User: The target is a bacterial aldo/keto reductase: MKFTTLNNGVQMPILGFGVYQMQDLKECQEAVLGALQTGYRLIDTAAAYENETAVGAAIQQSGIARDELFITTKLWVQDAGYEKARSAFLRALDRLKLDYLDLYLIHQPYSDVHGAWRAMEELYDEGLIKAIGVSNFAPDD

The starting minibinder is: GDFSFVVDEDDDYYFVVYVVVVRGKDEDGDRFKFQVDVVVNVFNKKDGSSISAVFPIDDLEEAIEFAEALLRLR

Modelled complex:
């Protein structure tokens, strides 16, 4: 499996499996488990996809060691802001049943990006997020 | 702002290229440094899943060629 190295030394798999608009949770769980069994190690979701619980269930079902996985999710625009971002992050961890994220992204930069970024920097310093960033993916916008 | 765009689509798939800005701390761990990556995605319209490939920004032309090559196979 090939990796790119982030600027803090974190190894990120080049290939990933995403669950954009997989709204049926059972189908999402089965798809993610299938991707993991095929050899994918990066799974990409977002709070806005409303399927983090299915991703978390597939991860647990896979039996793959947590440190072999790269799990990405994204902060929704309505939860941006210093106070709201930490709460949203903790809810995402709970839905995923994880103790940390490999990459946490601000999903779209239309809200209190500065506040959200400050909260994410603190979570990074606490060891709960291995890399933070901003995504500008918006094919439906 | 608008660093994403649809490259093409057919009845079953979208092909999208976009940019992700990712930051980690520098080698001393004291401040966040800027890193930009290009992501090529193939979205499956039937189930909403996707497959992605990540390229460094210096390889943007390679990322675009990769997306165009996938389109020719469809």
């Amino acid at each position: 499996m090939k990796f790119t190295t982030l600027n803090n030394g974190v190894q990120m798999p080049i290939l990933g499996f995403g669950v954009y608009q997989m709204q049926d949770l059972k189908e999402c769980q089965e798809a993610v488990l299938g991707a993991l069994q095929t050899g994918y190690r990066l799974i990409d979701t977002a709070a806005a996809y409303e399927n983090e619980t299915a991703v978390g269930a597939a991860i647990q079902q896979s039996g793959i060691a947590r440190d072999e996985l790269f799990i990405t999710t994204k902060l929704w625009v309505q939860d941006a802001g210093y106070e709201k971002a930490r709460s949203a992050f903790l809810r995402a961890l709970d839905r995923l049943k994880l103790d940390y994220l490999d990459l946490y992204l601000i999903h779209q930069p239309y809200s209190d990006v500065h506040g959200a970024w400050r909260a994410m920097e603190e979570l990074y310093d606490e060891g709960l997020i291995k890399a933070i960033g901003v995504s500008n993916f918006a094919p439906d916008d | 702002g608008d660093f994403s765009f649809v490259v093409d689509e057919d009845d079953d798939y979208y092909f999208v290229v976009y940019v992700v800005v990712v930051r980690g701390k520098d080698e001393d761990g004291d401040r966040f440094k800027f890193q930009v990556d290009v992501v090529v995605n193939v979205f499956n319209k039937k189930d909403g899943s996707s497959i992605s490939a990540v390229f460094p920004i210096d390889d943007l032309e390679e990322a675009i060629e990769f997306a165009e090559a996938l389109l020719r196979l469809r």

All structures and effects on binding discussed here are computed predictions, with none measured.

What does Val19Asn/Lys33Asn/Gly48Asn/Val54Leu do to the binder?

Reply: It is predicted to impair binding, so the starting design remains the template. Originally, the binder's Gly48 and Val54 form backbone hydrogen bonds with target Tyr20 and Ile14, Lys33 bonds to target Asn7, and Val19 grazes target Asn136. The mutant cannot be placed reliably, leaving the responsible mutation unclear.

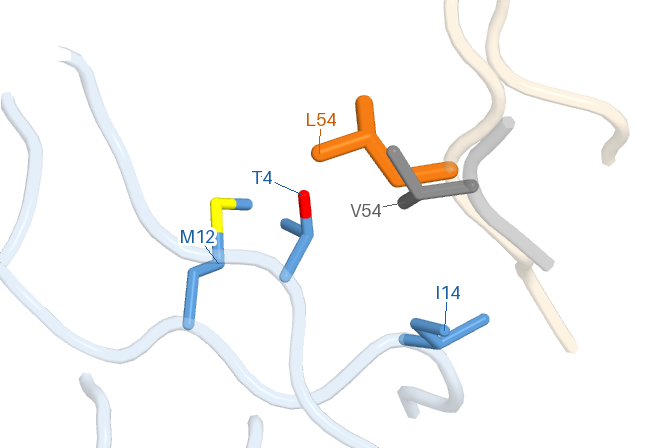
Val54Leu near target Thr4, Met12 and Ile14, with the old side chain gray, the new one orange and target residues blue. Only one of the repeated predictions is pictured each time, with dashes for its possible hydrogen bonds; some don't hold up in repeat predictions, and the text doesn't count them.

User: What about Gly24Val?

Reply: The mutant is predicted to bind more weakly and is set aside. Gly24, in the binder's second strand, hydrogen-bonds through its backbone to target Asn7. Valine adds bulk and restricts the backbone, but its placement is too uncertain for contacts to explain the loss.

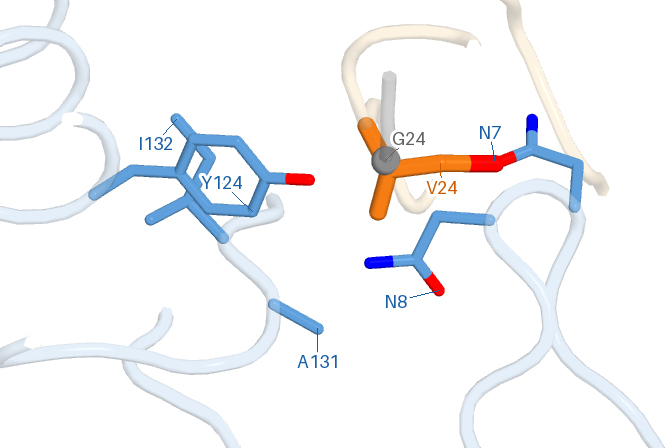
Gly24Val beside target Asn7, Asn8, Tyr124, Ala131 and Ile132.

User: And Tyr18Glu/Val22Ile/Glu27Ile/Ser52Phe?

Reply: This comes out ahead in the prediction and becomes the template. In the fourth strand, Phe52 keeps serine's backbone pairing with target Gly16, trading a side-chain hydrogen bond for packing against target Gly16, Phe17, Leu42 and Asp44. Ile22 still touches target Leu6 and also reaches Leu103. Glu18 largely gives up tyrosine's contact with target Phe137, while position 27 has no lasting contact either way. Better nonpolar coverage is a plausible cause, though no mutation is isolated.

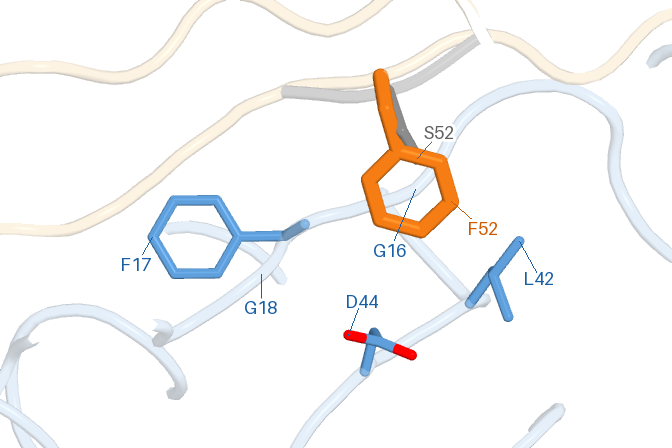
Ser52Phe among target Gly16, Phe17, Gly18, Leu42 and Asp44.

User: How does Phe3Ala/Lys25Ala fare?

Reply: Predicted binding is about the same, and the template stays. Both loop residues lose contacts: binder Phe3 rested against target Asn136, while Lys25 touched target Tyr124 and formed a salt bridge with Asp125. The alanines only brush the target. The lost contacts may be worth little, or be offset as binder Phe32 reaches target Trp117.

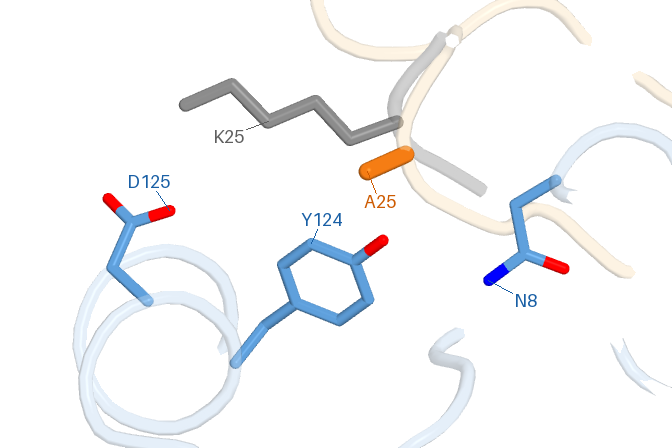
Lys25Ala near target Asn8, Tyr124 and Asp125.

User: What happens with Arg23Lys?

Reply: The prediction is essentially unchanged, so arginine stays. Either residue in this second-strand position lies against target Trp117 and pairs its backbone with target Ile132. A long, positively charged side chain of either kind appears to serve.

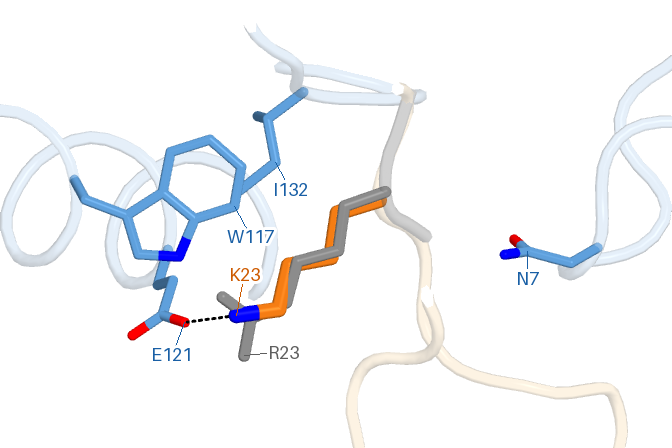
Arg23Lys with target Asn7, Trp117, Glu121 and Ile132.

User: And Lys33Arg?

Reply: It comes out level in the prediction and is not kept. This third-strand residue bonds to target Asn7 through its backbone before and after, which probably explains why the side-chain swap matters little.

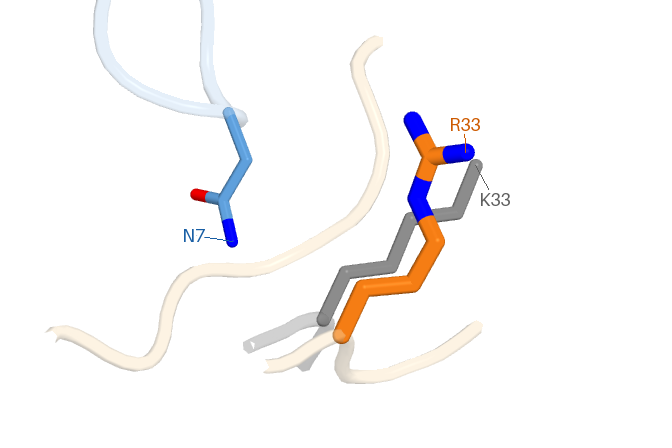
Lys33Arg beside target Asn7.

User: What does Tyr14Leu/Glu18Tyr/Lys25Gln/Asp47Phe do?

Reply: It is predicted to weaken binding greatly and is dropped. In the template, binder Tyr14 has no persistent target contact, Glu18 skims target Asn136 and Phe137, Lys25 engages target Tyr124 and Asp125, and the loop residue Asp47 touches target Met22. No dependable arrangement emerges for the mutant, so the cause is unresolved. Alanine was tolerated at 25, making loss of that salt bridge alone an unlikely explanation.

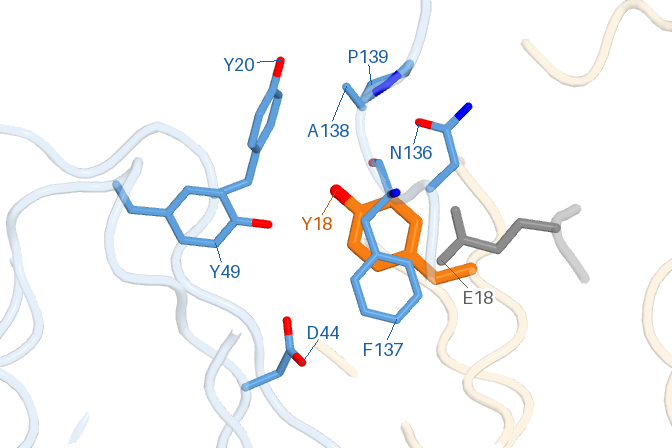
Glu18Tyr, laid onto the template's pose, near target Tyr20, Asp44, Tyr49, Asn136 and Phe137.

User: What about Gly24Val on the current template?

Reply: Here it is predicted to strengthen binding, and it is carried forward. Where glycine offered a backbone hydrogen bond to target Asn7, valine nestles among target Leu6, Asn7, Asn8, Tyr124 and Ala131. Filling that space seems to outweigh losses elsewhere, including binder Lys33's bond to target Asn7. The same mutation came out behind on the starting design, so its value depends on the surrounding sequence, perhaps because the intervening mutations settle the binder in place.

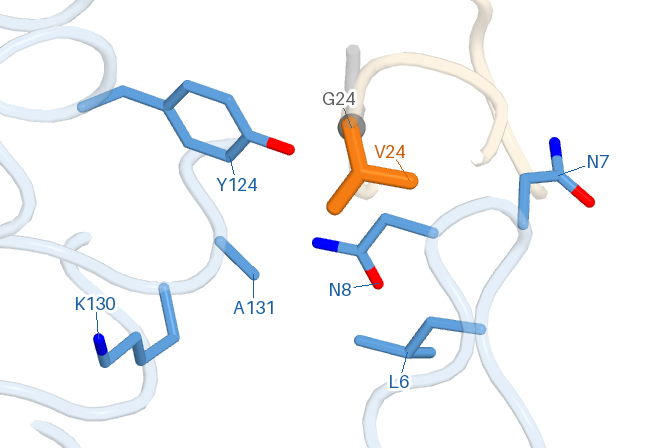
Gly24Val among target Leu6, Asn7, Asn8, Tyr124, Lys130 and Ala131.

User: How about Phe32Trp/Val54Thr?

Reply: The pair is predicted to improve binding and joins the template. Trp32, in a binder loop, covers the same target residues as phenylalanine: Glu121, Tyr124 and Ile132. Thr54 preserves the fourth strand's backbone pairing with target Ile14 and touches Met12, a contact valine had lost. Binder Arg23 also gains a salt bridge to target Glu121, while Gln35 loses its hold on target Leu6 and Asn7. The gain cannot be assigned to either mutation alone.

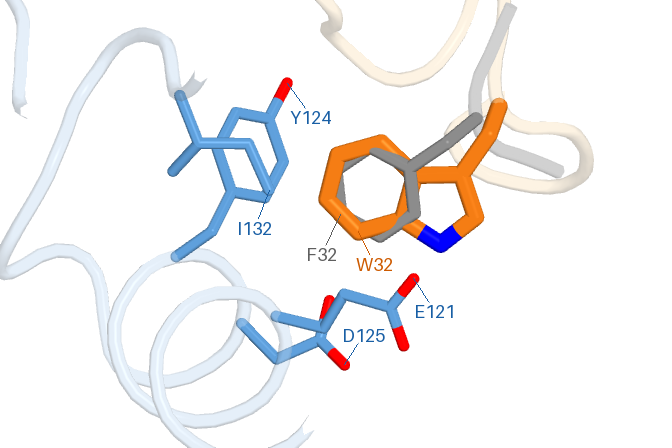
Phe32Trp beside target Glu121, Tyr124, Asp125 and Ile132.

User: And Glu18Tyr/Trp32Arg/Phe52His?

Reply: This falls far behind in the prediction, leaving the template as it is. Tyr18 touches target Phe137, as glutamate does in this template. Arg32 forms a salt bridge with target Glu121 but abandons Tyr124 and Ile132, and binder Arg23 loses its own bridge to that glutamate. His52 hydrogen-bonds to target Asp44 but no longer reaches Phe17 or Leu42. Together, these changes suggest that new polar bonds poorly repay the loss of hydrophobic packing here.

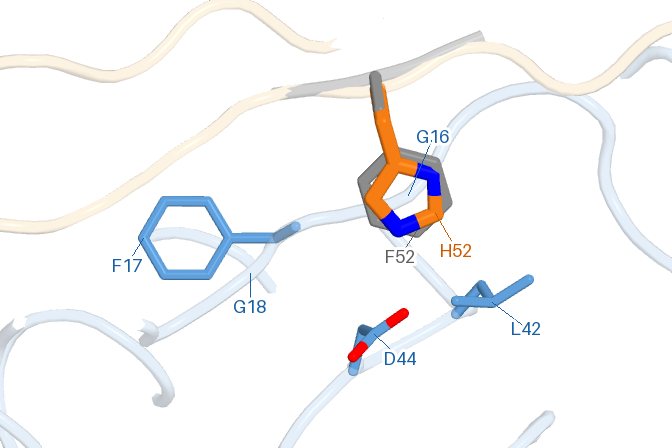
Phe52His among target Gly16, Phe17, Gly18, Leu42 and Asp44.

User: What does Ile27Gln/Lys33Ser do?

Reply: It has little predicted effect on binding and is not adopted. Loop position 27 now lies against target Asn8, whether isoleucine or glutamine. Ser33 replaces lysine's packing against target Asn7 with a hydrogen bond. This polar target loop seems to accept either kind of contact.

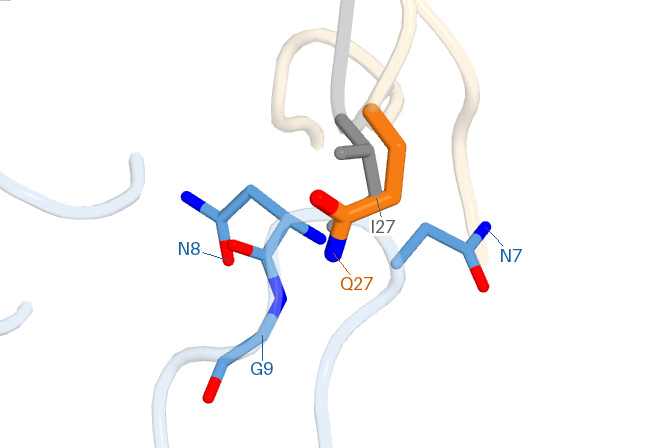
Ile27Gln near target Asn7, Asn8 and Gly9.

User: And Gly1Glu?

Reply: Predicted binding holds steady, so glycine stays. The binder's first residue only grazes target Asn136, and glutamate finds no lasting partner. Binder Phe3 also loses contact with target Asn136, suggesting that this terminus contributes little.

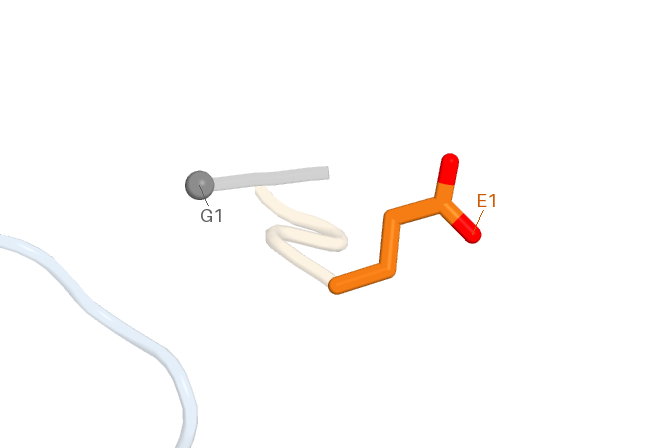
Gly1Glu, with the old binder laid onto the new pose and no target residue close enough to draw.

User: What about Val21Pro/Trp32Phe/Asp37Leu?

Reply: This mutant is predicted to bind more tightly and takes over as the template. In the third strand, Leu37 rests against target Met12, which aspartate hardly reached, and a nonpolar side chain should suit methionine better. Pro21 loses valine's packing against target Val134 but keeps the backbone hydrogen bond, necessarily through its carbonyl because proline has no amide hydrogen. Phe32 retains target Glu121 and Tyr124 but lets go of Ile132. Binder Gln35 regains target Leu6 and Asn7. These effects come together, so their shares are uncertain.

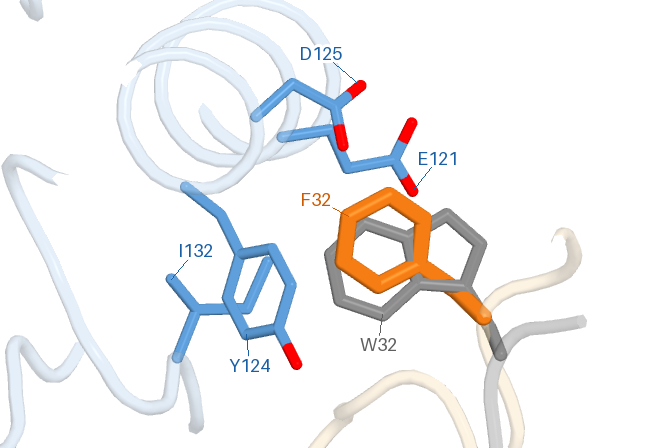
Trp32Phe beside target Glu121, Tyr124, Asp125 and Ile132.

User: How does Phe3Leu/Ser49Gly fare?

Reply: It is predicted to bind about as well as the template, which is retained. Leu3 takes over phenylalanine's contact with target Asn136. In the fourth strand, Gly49 gives up serine's packing against target Phe17 and Met22. Meanwhile, binder Glu18 gains hydrogen bonds to the backbone of target Asn136 and Phe137, possibly compensating.

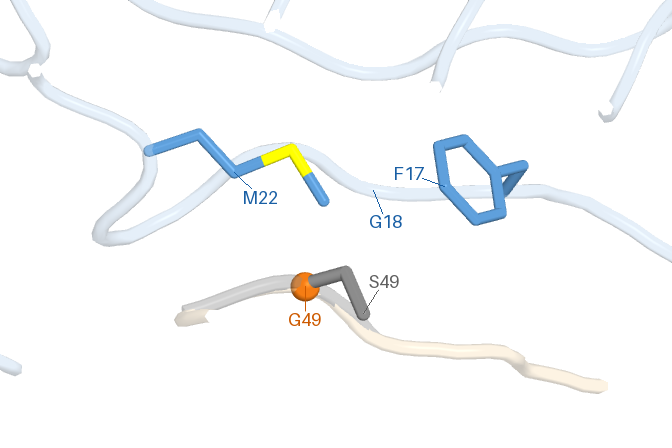
Ser49Gly near target Phe17, Gly18 and Met22.

User: And Ile22Met/Phe32Ile/Ala53Met?

Reply: Binding is predicted to be severely impaired, and the mutant is discarded. The binder shifts on the target. Met22 leaves isoleucine's place against target Leu6 and Gly133, only skimming Leu105 and Val134. Ile32 touches target Trp117 instead of Glu121 and Tyr124, and Met53 presses against target Ile14, which alanine merely brushed. Binder Pro21 loses its backbone bond to target Val134, and Arg23 loses target Trp117 and Glu121. All the replacements are hydrophobic, so shape probably matters too, though no single mutation can be blamed.

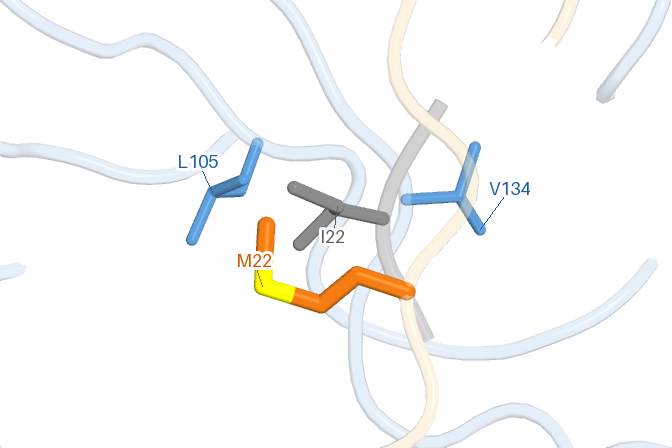
Ile22Met near target Leu105 and Val134, with the old binder laid onto the new pose.

User: What does Phe32Trp do by itself?

Reply: It comes out about even in the prediction, so phenylalanine stays. Tryptophan keeps target Glu121 and Tyr124 and adds Ile132, without a clear benefit. Either ring seems adequate, which suggests that the gain from Val21Pro/Trp32Phe/Asp37Leu arose at binder position 21, 37 or both.

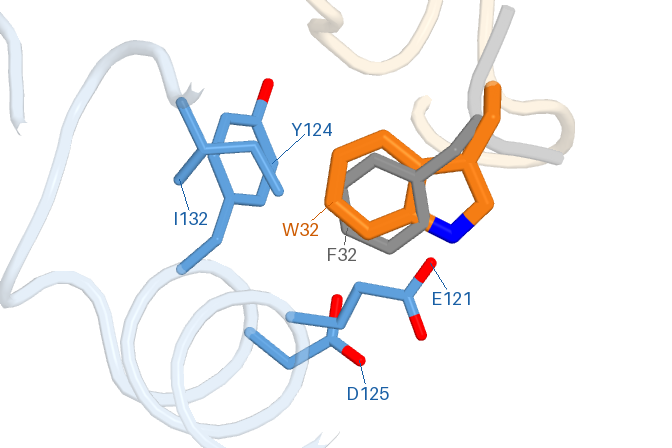
Phe32Trp against target Glu121, Tyr124, Asp125 and Ile132.

User: Which design is best overall, and what does this target want from a binder?

Reply: The best carries Tyr18Glu/Val21Pro/Val22Ile/Gly24Val/Glu27Ile/Asp37Leu/Ser52Phe/Val54Thr. It is predicted to bind far more tightly than the starting design, with a confidently modelled interface.

Its sequence is: GDFSFVVDEDDDYYFVVEVVPIRVKDIDGDRFKFQVLVVVNVFNKKDGSSIFATFPIDDLEEAIEFAEALLRLR

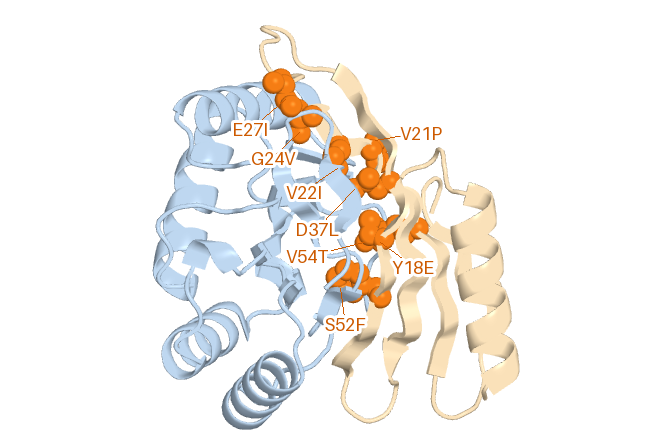
The whole final complex, with the target pale blue, the binder pale orange and side chains that differ from the start as orange spheres.

The predictions favor a binder that pairs its backbone with two stretches of the target. Binder positions 21 and 23 bond to target Val134 and Ile132, while 48, 50, 52 and 54 follow target Tyr20, Gly18, Gly16 and Ile14.

Around those bonds, they favor well-fitted, mostly nonpolar side chains: phenylalanine at binder position 52 against target Phe17 and Leu42, isoleucine at 22 against target Leu6, and phenylalanine or tryptophan at 32 against target Tyr124. Leu37 and Thr54 of the binder cover target Met12. Valine at 24, between target Leu6 and Tyr124, has the clearest individual support, but only in a suitable background. Position 23 accepts arginine or lysine beside target Trp117, and positions 1, 3, 25, 27 and 33 tolerate some variation.

The predictions argue against trading the rings at 32 and 52 for polar contacts, or reshaping side chains so that the backbone pairing slips. Restoring tyrosine at 18 also merits caution, although all these warnings rest on mutants with several changes.